# Substitutions at the interface between a nanobody and a Thermaerobacter DNA polymerase beta domain

Target, a DNA polymerase beta domain protein region from Thermaerobacter: MQVRVWKIDRGAVLEQVKRWADDLLRRVAEVEAVVLFGSMARGDATAHSDVDLLIVLRQSDLPFHERGRSIPHPPVPVPVELFPYTVAEVETMLREGWGMAVPAARDGLVLAERDGAWKALISG

Starting binder, a nanobody (VHH) of 113 residues: DVQLVESGGGLVQPGGSLRLSCAASESIFNVYRLAWYRQGPGEQRELVAVILLSGKTAYADSVKGRFTISRDNAKNMVYLLMSNLRPEDTAVYYCNRSRNGPWGQGTQVTVSS

This is the structural model for those sequences.
């Protein structure tokens, strides 16, 4: 009997999350961008690294902790964490130099975006 | 429902300049993202430039450094200043909130010697 060695295929996970992100933009009009950040984006992920996703919303009337209820997680075999922030909140993070928008702009991998929205948002 | 009407196109020689205008039927004060697109003969429509409510912009690589998008929210106008025009910039240009439509008639830009 062969011993199985479990290893996360980062490329396969990224492809699945990319397809999920494209579908999310098609289904949810308020989503402007989906940006992978953290160790998975930088390429220094271990077998136990999470998928950390910044979900940029045009606007939201909901408290932060309720925004993710209608956003199903990508179907991947690793933990996924969604961070649904509005464009106004992301702009504040970038302007003031704090929060997860900073590493997302620095090292993030844009999985999907509307019409150049993320590229414009992080410019300057 | 905001209607956007493009104008300012025309025939121009290579190296020339044009300013395209996009007039909105309603206030664009709260419109987060506005963009210019273009469609050349037999080509798919492509993003040219985008401007956010904050004033931040981005450009397609093919026009970067030559084109400038701007918006005047008080006048409900979006502009595309095109400089150093090339024959490959020949296209119908459209202004919109989204690439998914609905699309206006656009304005024809023809760059030919």

Residues are numbered sequentially along each chain, without an antibody numbering scheme. All structures and outcomes described here are computational predictions, assessed where the two proteins meet, and none is an experimental measurement.

Much of the site lies on one stretch of the target, running from a loop (Arg114, Asp115, Gly116) through a helix (Ala117, Lys119, Ala120, Leu121) to Ser123. Strand residue Glu32, loop residue Arg58 and helical residues Val87 and Glu91 complete this target surface.

In the starting binder, CDR1 rests Tyr32 on target Glu32, Arg58 and Val87, while its Arg33 forms salt bridges with target Glu32 and Asp115. Target Asp115 also meets the binder's framework residues Tyr37 and Leu47 and its CDR3 residue Arg99. CDR2 follows the target from Gly116 to Ser123, and binder Asp61 pairs with target Lys119. Every substitution is made in the binder, and each variant is compared with the template, meaning the best design at that point.

## CDR2 and CDR3 at the target helix and loop

Leu52Val is predicted to be severely damaging. In the template, binder Leu52 lies against Ala120 and Leu121, a nonpolar patch on the target helix, whereas the valine variant cannot be placed reliably on the target. Valine is also hydrophobic, but it is shorter and branches closer to the backbone, so it probably cannot fill the same space. The starting design remains the template.

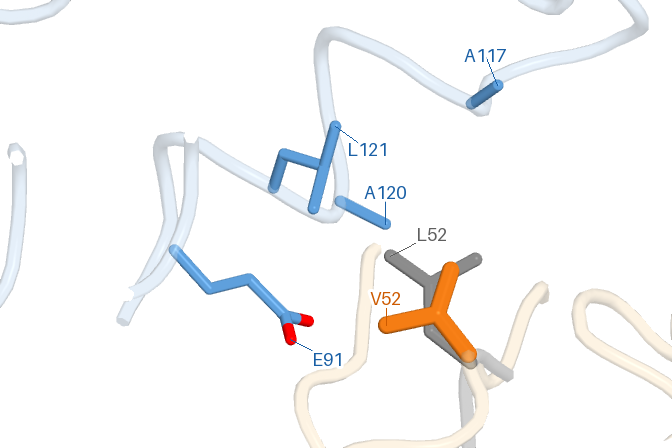
Leu52Val, with the old side chain in gray, the new one in orange, and target Glu91, Ala117, Ala120 and Leu121 in blue. In every panel, a dashed line is a polar contact in that particular model; a bond that most other predictions lack is treated as absent in the text.

Arg99Phe, in CDR3, is predicted to boost binding. Binder Arg99 packs against target Asp115, forms a salt bridge with it and hydrogen-bonds to it through the main chain. Phe99 keeps only the main-chain bond. The salt bridge thus appears dispensable, perhaps because binder Arg33 already supplies a partner for that carboxylate, although the contacts do not show why phenylalanine does better. This variant becomes the template.

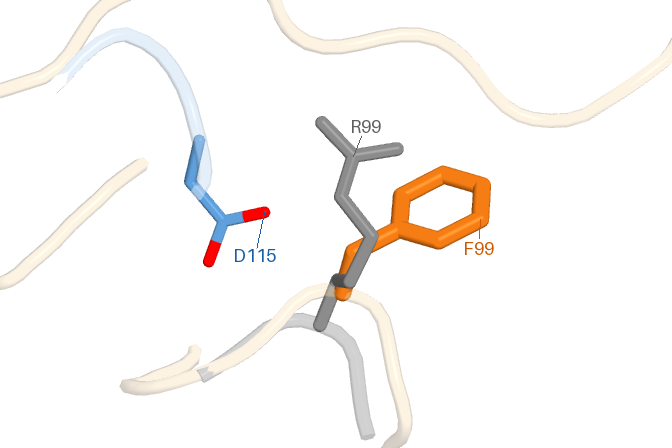
Arg99Phe beside target Asp115.

## CDR1 among the target's charged residues

Arg33Thr is predicted to diminish binding sharply. Binder Arg33 links target Glu32 and Asp115 and leans on target Arg114, despite the nearby positive charges of that residue and target Arg58. With threonine, no dependable binding arrangement emerges. A short, neutral side chain presumably can neither span the two carboxylates nor offset their charge, and the substitution is dropped.

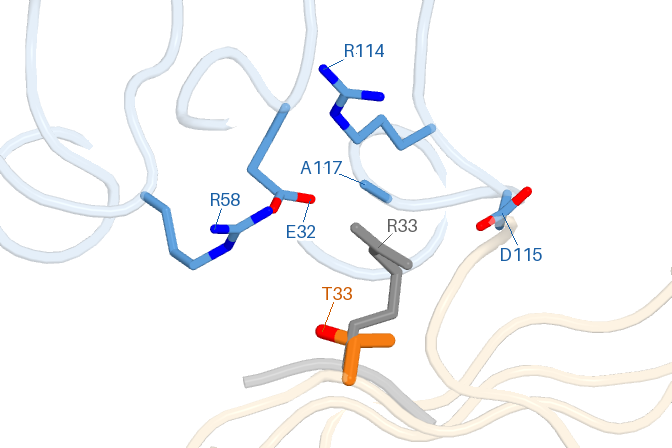
Arg33Thr overlaid on the template's pose, with target Glu32, Arg58, Arg114 and Asp115.

For Arg33Lys, the predicted effect is also highly damaging. Lysine preserves the positive charge, yet the complex is no longer modelled with confidence. Charge alone therefore seems insufficient. The flat guanidinium group of arginine donates hydrogen bonds in several directions and may serve target Glu32 and Asp115 together in a way that lysine's single amino group cannot. The template keeps Arg33.

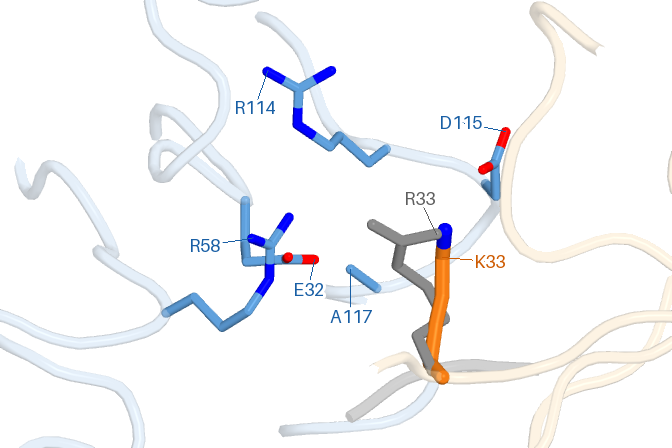
Arg33Lys superimposed on the template's pose, near target Glu32, Arg58, Arg114 and Asp115.

## The CDR loops across the site

Lys56Gln/Ser98Asn/Phe99His is predicted to diminish binding greatly. In the template, Lys56 lies along target Ala120 and Leu121 and hydrogen-bonds to the latter's backbone. Binder Ser98 grazes target Asp115, to which binder Phe99 makes its main-chain bond. The variant has no reliable placement in which to follow these contacts, and the loss cannot be assigned to any single substitution. None is kept.

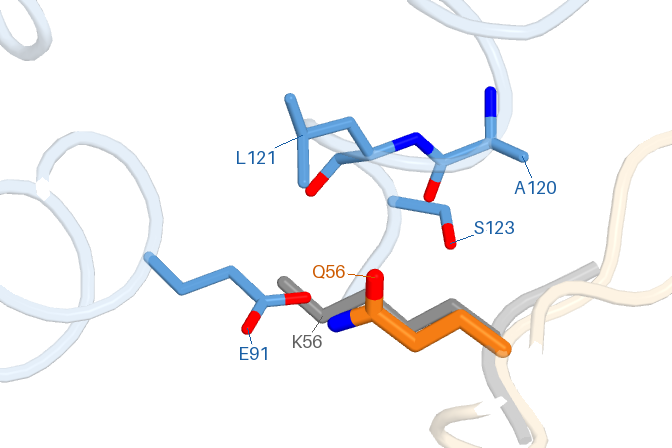
Lys56Gln overlaid on the template's pose, with target Glu91, Ala120, Leu121 and Ser123.

The combination Asn30Gly/Tyr32Phe/Phe99Arg is predicted to be damaging. Binder position 30 has no persistent target contact before or after, and Phe32 covers target Glu32, Arg58 and Val87 as tyrosine does. The restored binder Arg99 makes only the main-chain bond to target Asp115, and binder Tyr37 stops packing against that aspartate. Reversal of the favorable Arg99Phe is a plausible cause, though it is not isolated here. The template is unchanged.

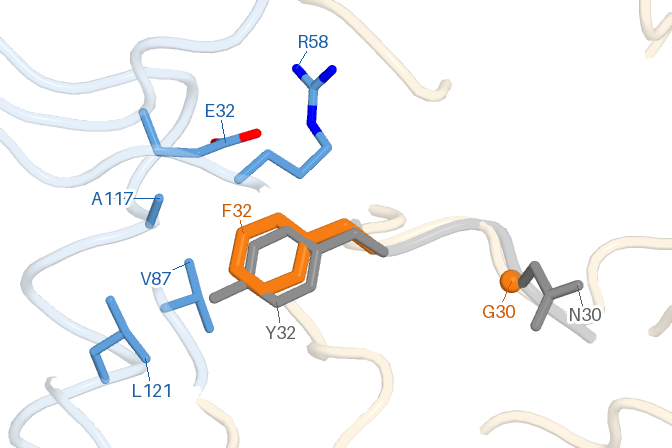
Tyr32Phe and Asn30Gly, with target Glu32, Arg58, Val87, Ala117 and Leu121.

Tyr32Ile/Thr57Asp/Ser98Asn is predicted to be strongly damaging. It removes the binder's aromatic ring from target Glu32, Arg58 and Val87, adds a charge where binder Thr57 makes a main-chain bond to target Ser123, and enlarges a side chain next to target Asp115. No convincing complex results. A branched isoleucine may be a poor replacement for a flat ring, but either of the other changes could contribute, and all are discarded.

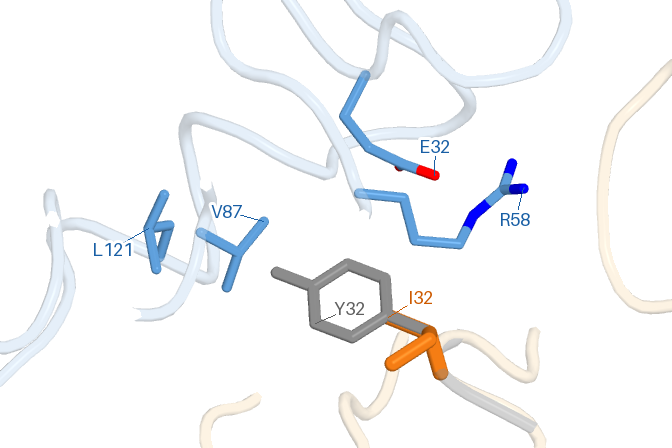
Tyr32Ile placed on the template's pose, facing target Glu32, Arg58, Val87 and Leu121.

With Leu52Phe, predicted binding is greatly diminished. The fit of binder Leu52 against target Ala120 and Leu121 gives way to an uncertain placement of the whole nanobody. Since the smaller valine and the larger phenylalanine both fare badly, this patch appears to select for shape as well as hydrophobicity. Leucine stays.

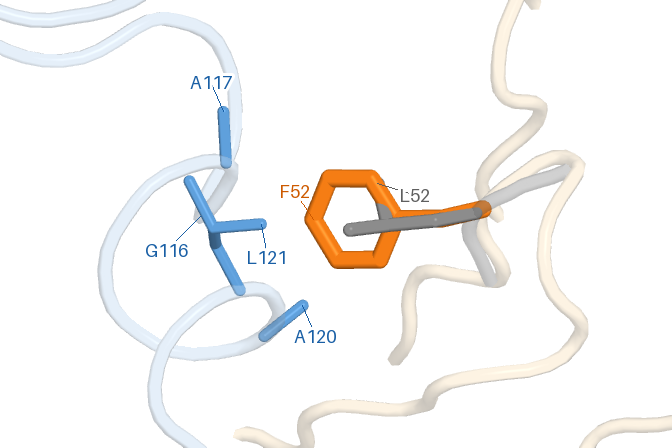
Leu52Phe overlaid on the template's pose, with target Gly116, Ala117, Ala120 and Leu121.

Tyr32Phe/Leu53Asp/Asn100Asp is predicted to be advantageous. Binder Phe32 retains the packing against target Glu32, Arg58 and Val87, suggesting that the tyrosine hydroxyl is unnecessary. Binder Leu53 has no lasting target contact, and its replacement, Asp53, sits near the like charge of target Glu91. Binder position 100 makes no consistent contact in either form, and Tyr37 loses its packing against target Asp115. These contacts do not explain the gain, which belongs to the combination. All three substitutions join Phe99 in the template.

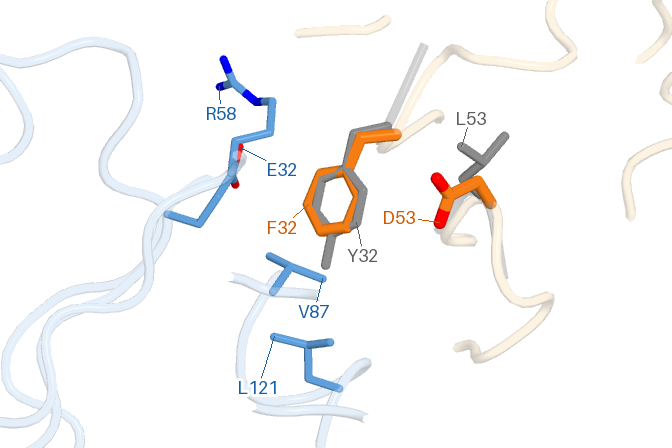
Tyr32Phe and Leu53Asp, with target Glu32, Arg58, Val87 and Leu121.

Ala58Leu is predicted to diminish binding substantially. Binder Ala58 sits against target Lys119 and Ala120. Leucine keeps those contacts and also reaches target Gly116, while binder Phe32 gains contact with target Leu121. However, binder Val50 no longer meets target Gly116, and target Lys119 loses both its hydrogen bond with the binder's Tyr59 backbone and its salt bridge with binder Asp61. The larger side chain probably wedges this edge of the interface apart, so the template retains alanine.

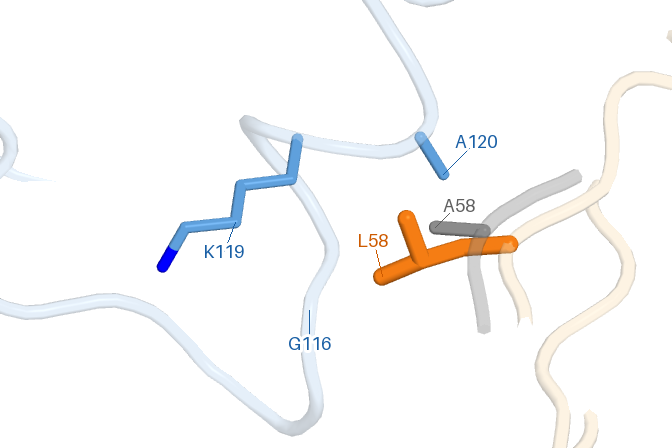
Ala58Leu beside target Gly116, Lys119 and Ala120.

## Around target Asp115 and Glu91

A severely damaging effect is predicted for Phe29Ser/Asp53Leu/Ser98Asp. In the template, Phe29 has no stable target contact, Asp53 lies near target Glu91, and Ser98 only brushes target Asp115. The variant cannot be positioned with confidence. Binder Asp98 would bring a second carboxylate close to target Asp115, making repulsion a reasonable explanation, although the other substitutions may share responsibility. The set is not carried forward.

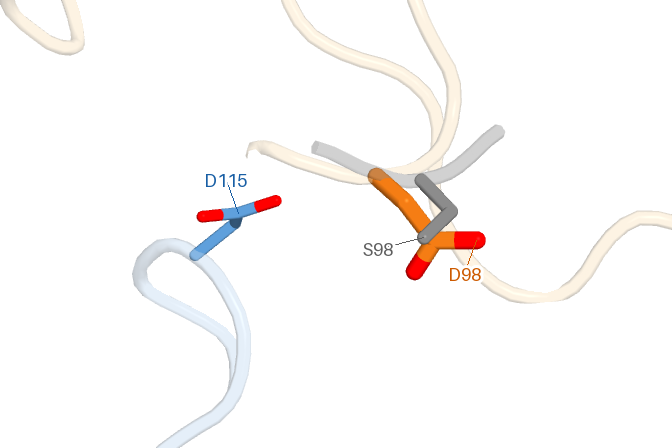
Ser98Asp next to target Asp115.

Ser98Asn on its own is predicted to diminish binding. Like serine, asparagine makes only marginal contact with target Asp115. Elsewhere, binder Arg33 gains packing against target Ala117 and binder Tyr37 regains it against target Asp115, so the contacts offer no clear reason for the decline. The result suggests that Ser98Asn may have contributed to the losses in the earlier combinations containing it. Ser98 remains in the template.

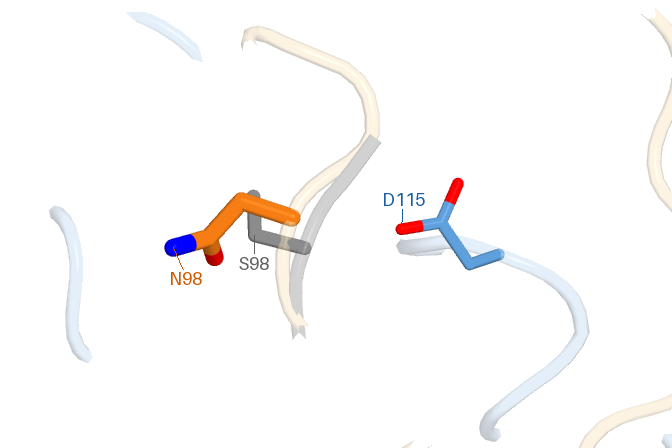
Ser98Asn and target Asp115.

Phe32Ile/Arg33His/Val50Ser is predicted to be highly damaging. The substitutions remove the ring that covers target Glu32, Arg58 and Val87, the arginine that pairs with target Glu32 and Asp115, and the nonpolar side chain over target Gly116. The variant yields no trustworthy model of the complex. Histidine is shorter than arginine and mostly neutral, so the outcome is consistent with the earlier changes at binder position 33, but its share cannot be separated. The template stands.

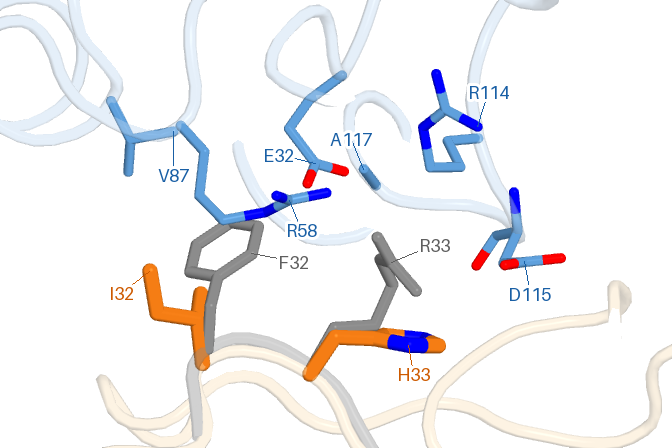
Arg33His and Phe32Ile overlaid on the template's pose, with target Glu32, Arg58, Val87, Arg114 and Asp115.

Introducing Ser98Tyr is predicted to diminish binding steeply. Where binder Ser98 fits at the fringe of target Asp115, tyrosine leaves the nanobody without a well-defined position. Together with the milder loss for asparagine, this suggests limited room at binder position 98, and serine is again retained.

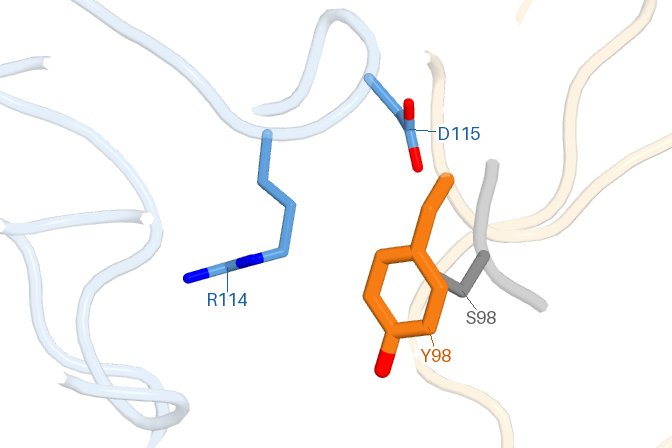
Ser98Tyr with target Arg114 and Asp115.

Phe29Ala/Val31Ile/Ser54Lys is predicted to boost binding. Binder positions 29 and 31 make no sustained target contact in either design. Binder Ser54 hardly reaches target Glu91, whereas the longer, positive Lys54 forms a salt bridge with it, and binder Tyr37 recovers its packing against target Asp115. The lysine may also ease repulsion between binder Asp53 and target Glu91. The new ion pair is the most evident explanation, but no variant tests it alone. All three substitutions enter the template.

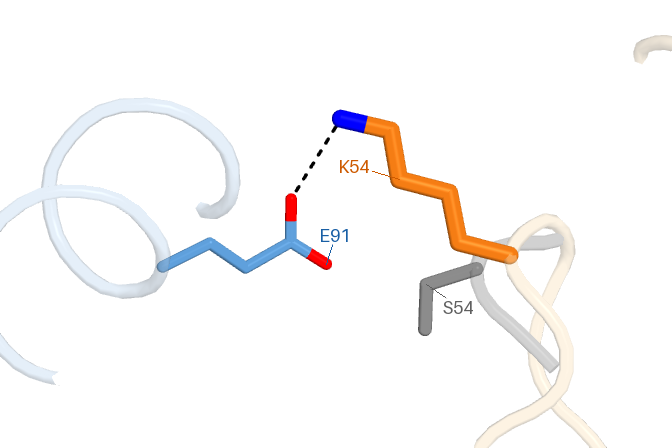
Ser54Lys beside target Glu91.

## The CDR1 and CDR2 contact surfaces

Arg33Asn is predicted to be severely damaging. The salt bridges from binder Arg33 to target Glu32 and Asp115 disappear, and the nanobody adopts a different pose, in which its Asn33 hydrogen-bonds to the backbone of target Pro75 and rests on target Pro77. This shift supports the inference that arginine anchors the original orientation. The substitution is not adopted.

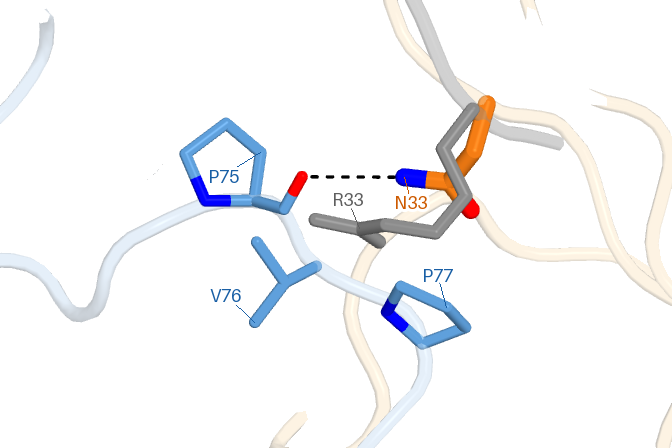
Arg33Asn, with the template laid onto the variant's pose, near target Pro75, Val76 and Pro77.

Thr57Asn is predicted to be tolerated, leaving binding essentially unchanged. Both residues hydrogen-bond to target Ser123 through the binder backbone, which probably explains why exchanging these polar side chains matters little. Neighboring binder Lys56 loses its packing against target Ala120 without an evident net cost. With no gain, the template keeps Thr57.

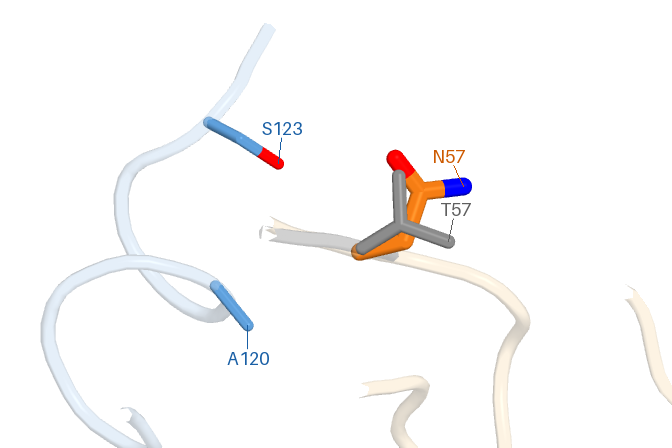
Thr57Asn with target Ala120 and Ser123.

Lys56Asn is predicted to diminish binding. Binder Lys56 packs against target Ala120 and Leu121 and hydrogen-bonds to the Leu121 backbone. Asparagine bonds to the backbone of both target residues but packs only against Ala120. The added hydrogen bond apparently does not make up for the lost contact between lysine's long aliphatic chain and target Leu121. Lysine is retained.

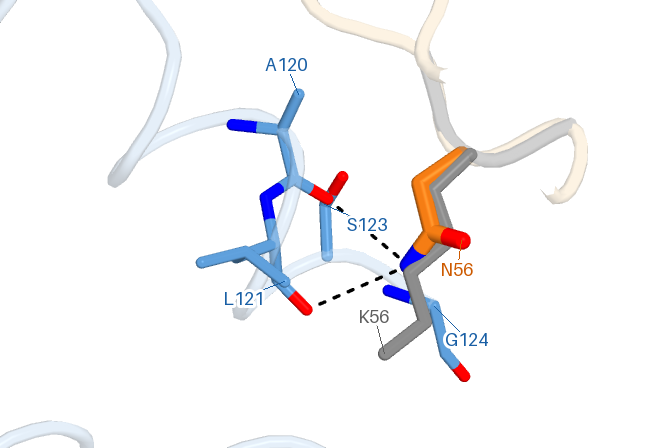
Lys56Asn alongside target Ala120, Leu121, Ser123 and Gly124.

## The interface as a whole

The best design overall carries Phe29Ala/Val31Ile/Tyr32Phe/Leu53Asp/Ser54Lys/Arg99Phe/Asn100Asp. It is predicted to bind far better than the starting nanobody, and its interface is modelled with moderate confidence.

Final sequence: DVQLVESGGGLVQPGGSLRLSCAASESIANIFRLAWYRQGPGEQRELVAVILDKGKTAYADSVKGRFTISRDNAKNMVYLLMSNLRPEDTAVYYCNRSFDGPWGQGTQVTVSS

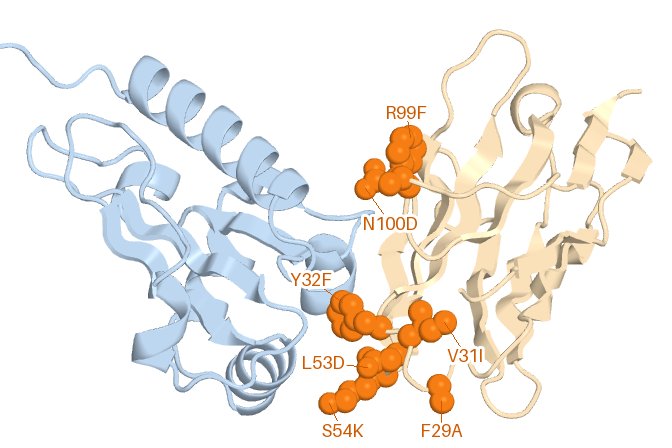
The whole final complex, with the target in pale blue, the binder in pale orange and side chains that differ from the start as orange spheres.

Against this target, the predictions favor a binder with arginine at position 33 to bridge target Glu32 and Asp115, and leucine at 52 to fit target Ala120 and Leu121. A long side chain such as lysine at binder position 56 suits the same helical patch. Small residues are preferred at binder position 58, where alanine leaves Tyr59 and Asp61 able to engage target Lys119, and at 98, where serine borders target Asp115.

Phenylalanine is favored over arginine at binder position 99, where the retained contact runs through the backbone. An aromatic ring at binder position 32 and a lysine at 54, facing target Glu91, also belong to the favored interface, though their support comes only from combined substitutions. Binder position 57 accepts either threonine or asparagine. The predictions argue against replacing binder Arg33, even with lysine, resizing Leu52, shortening Lys56, or adding bulk at 58 or 98, even where such a change creates new contacts.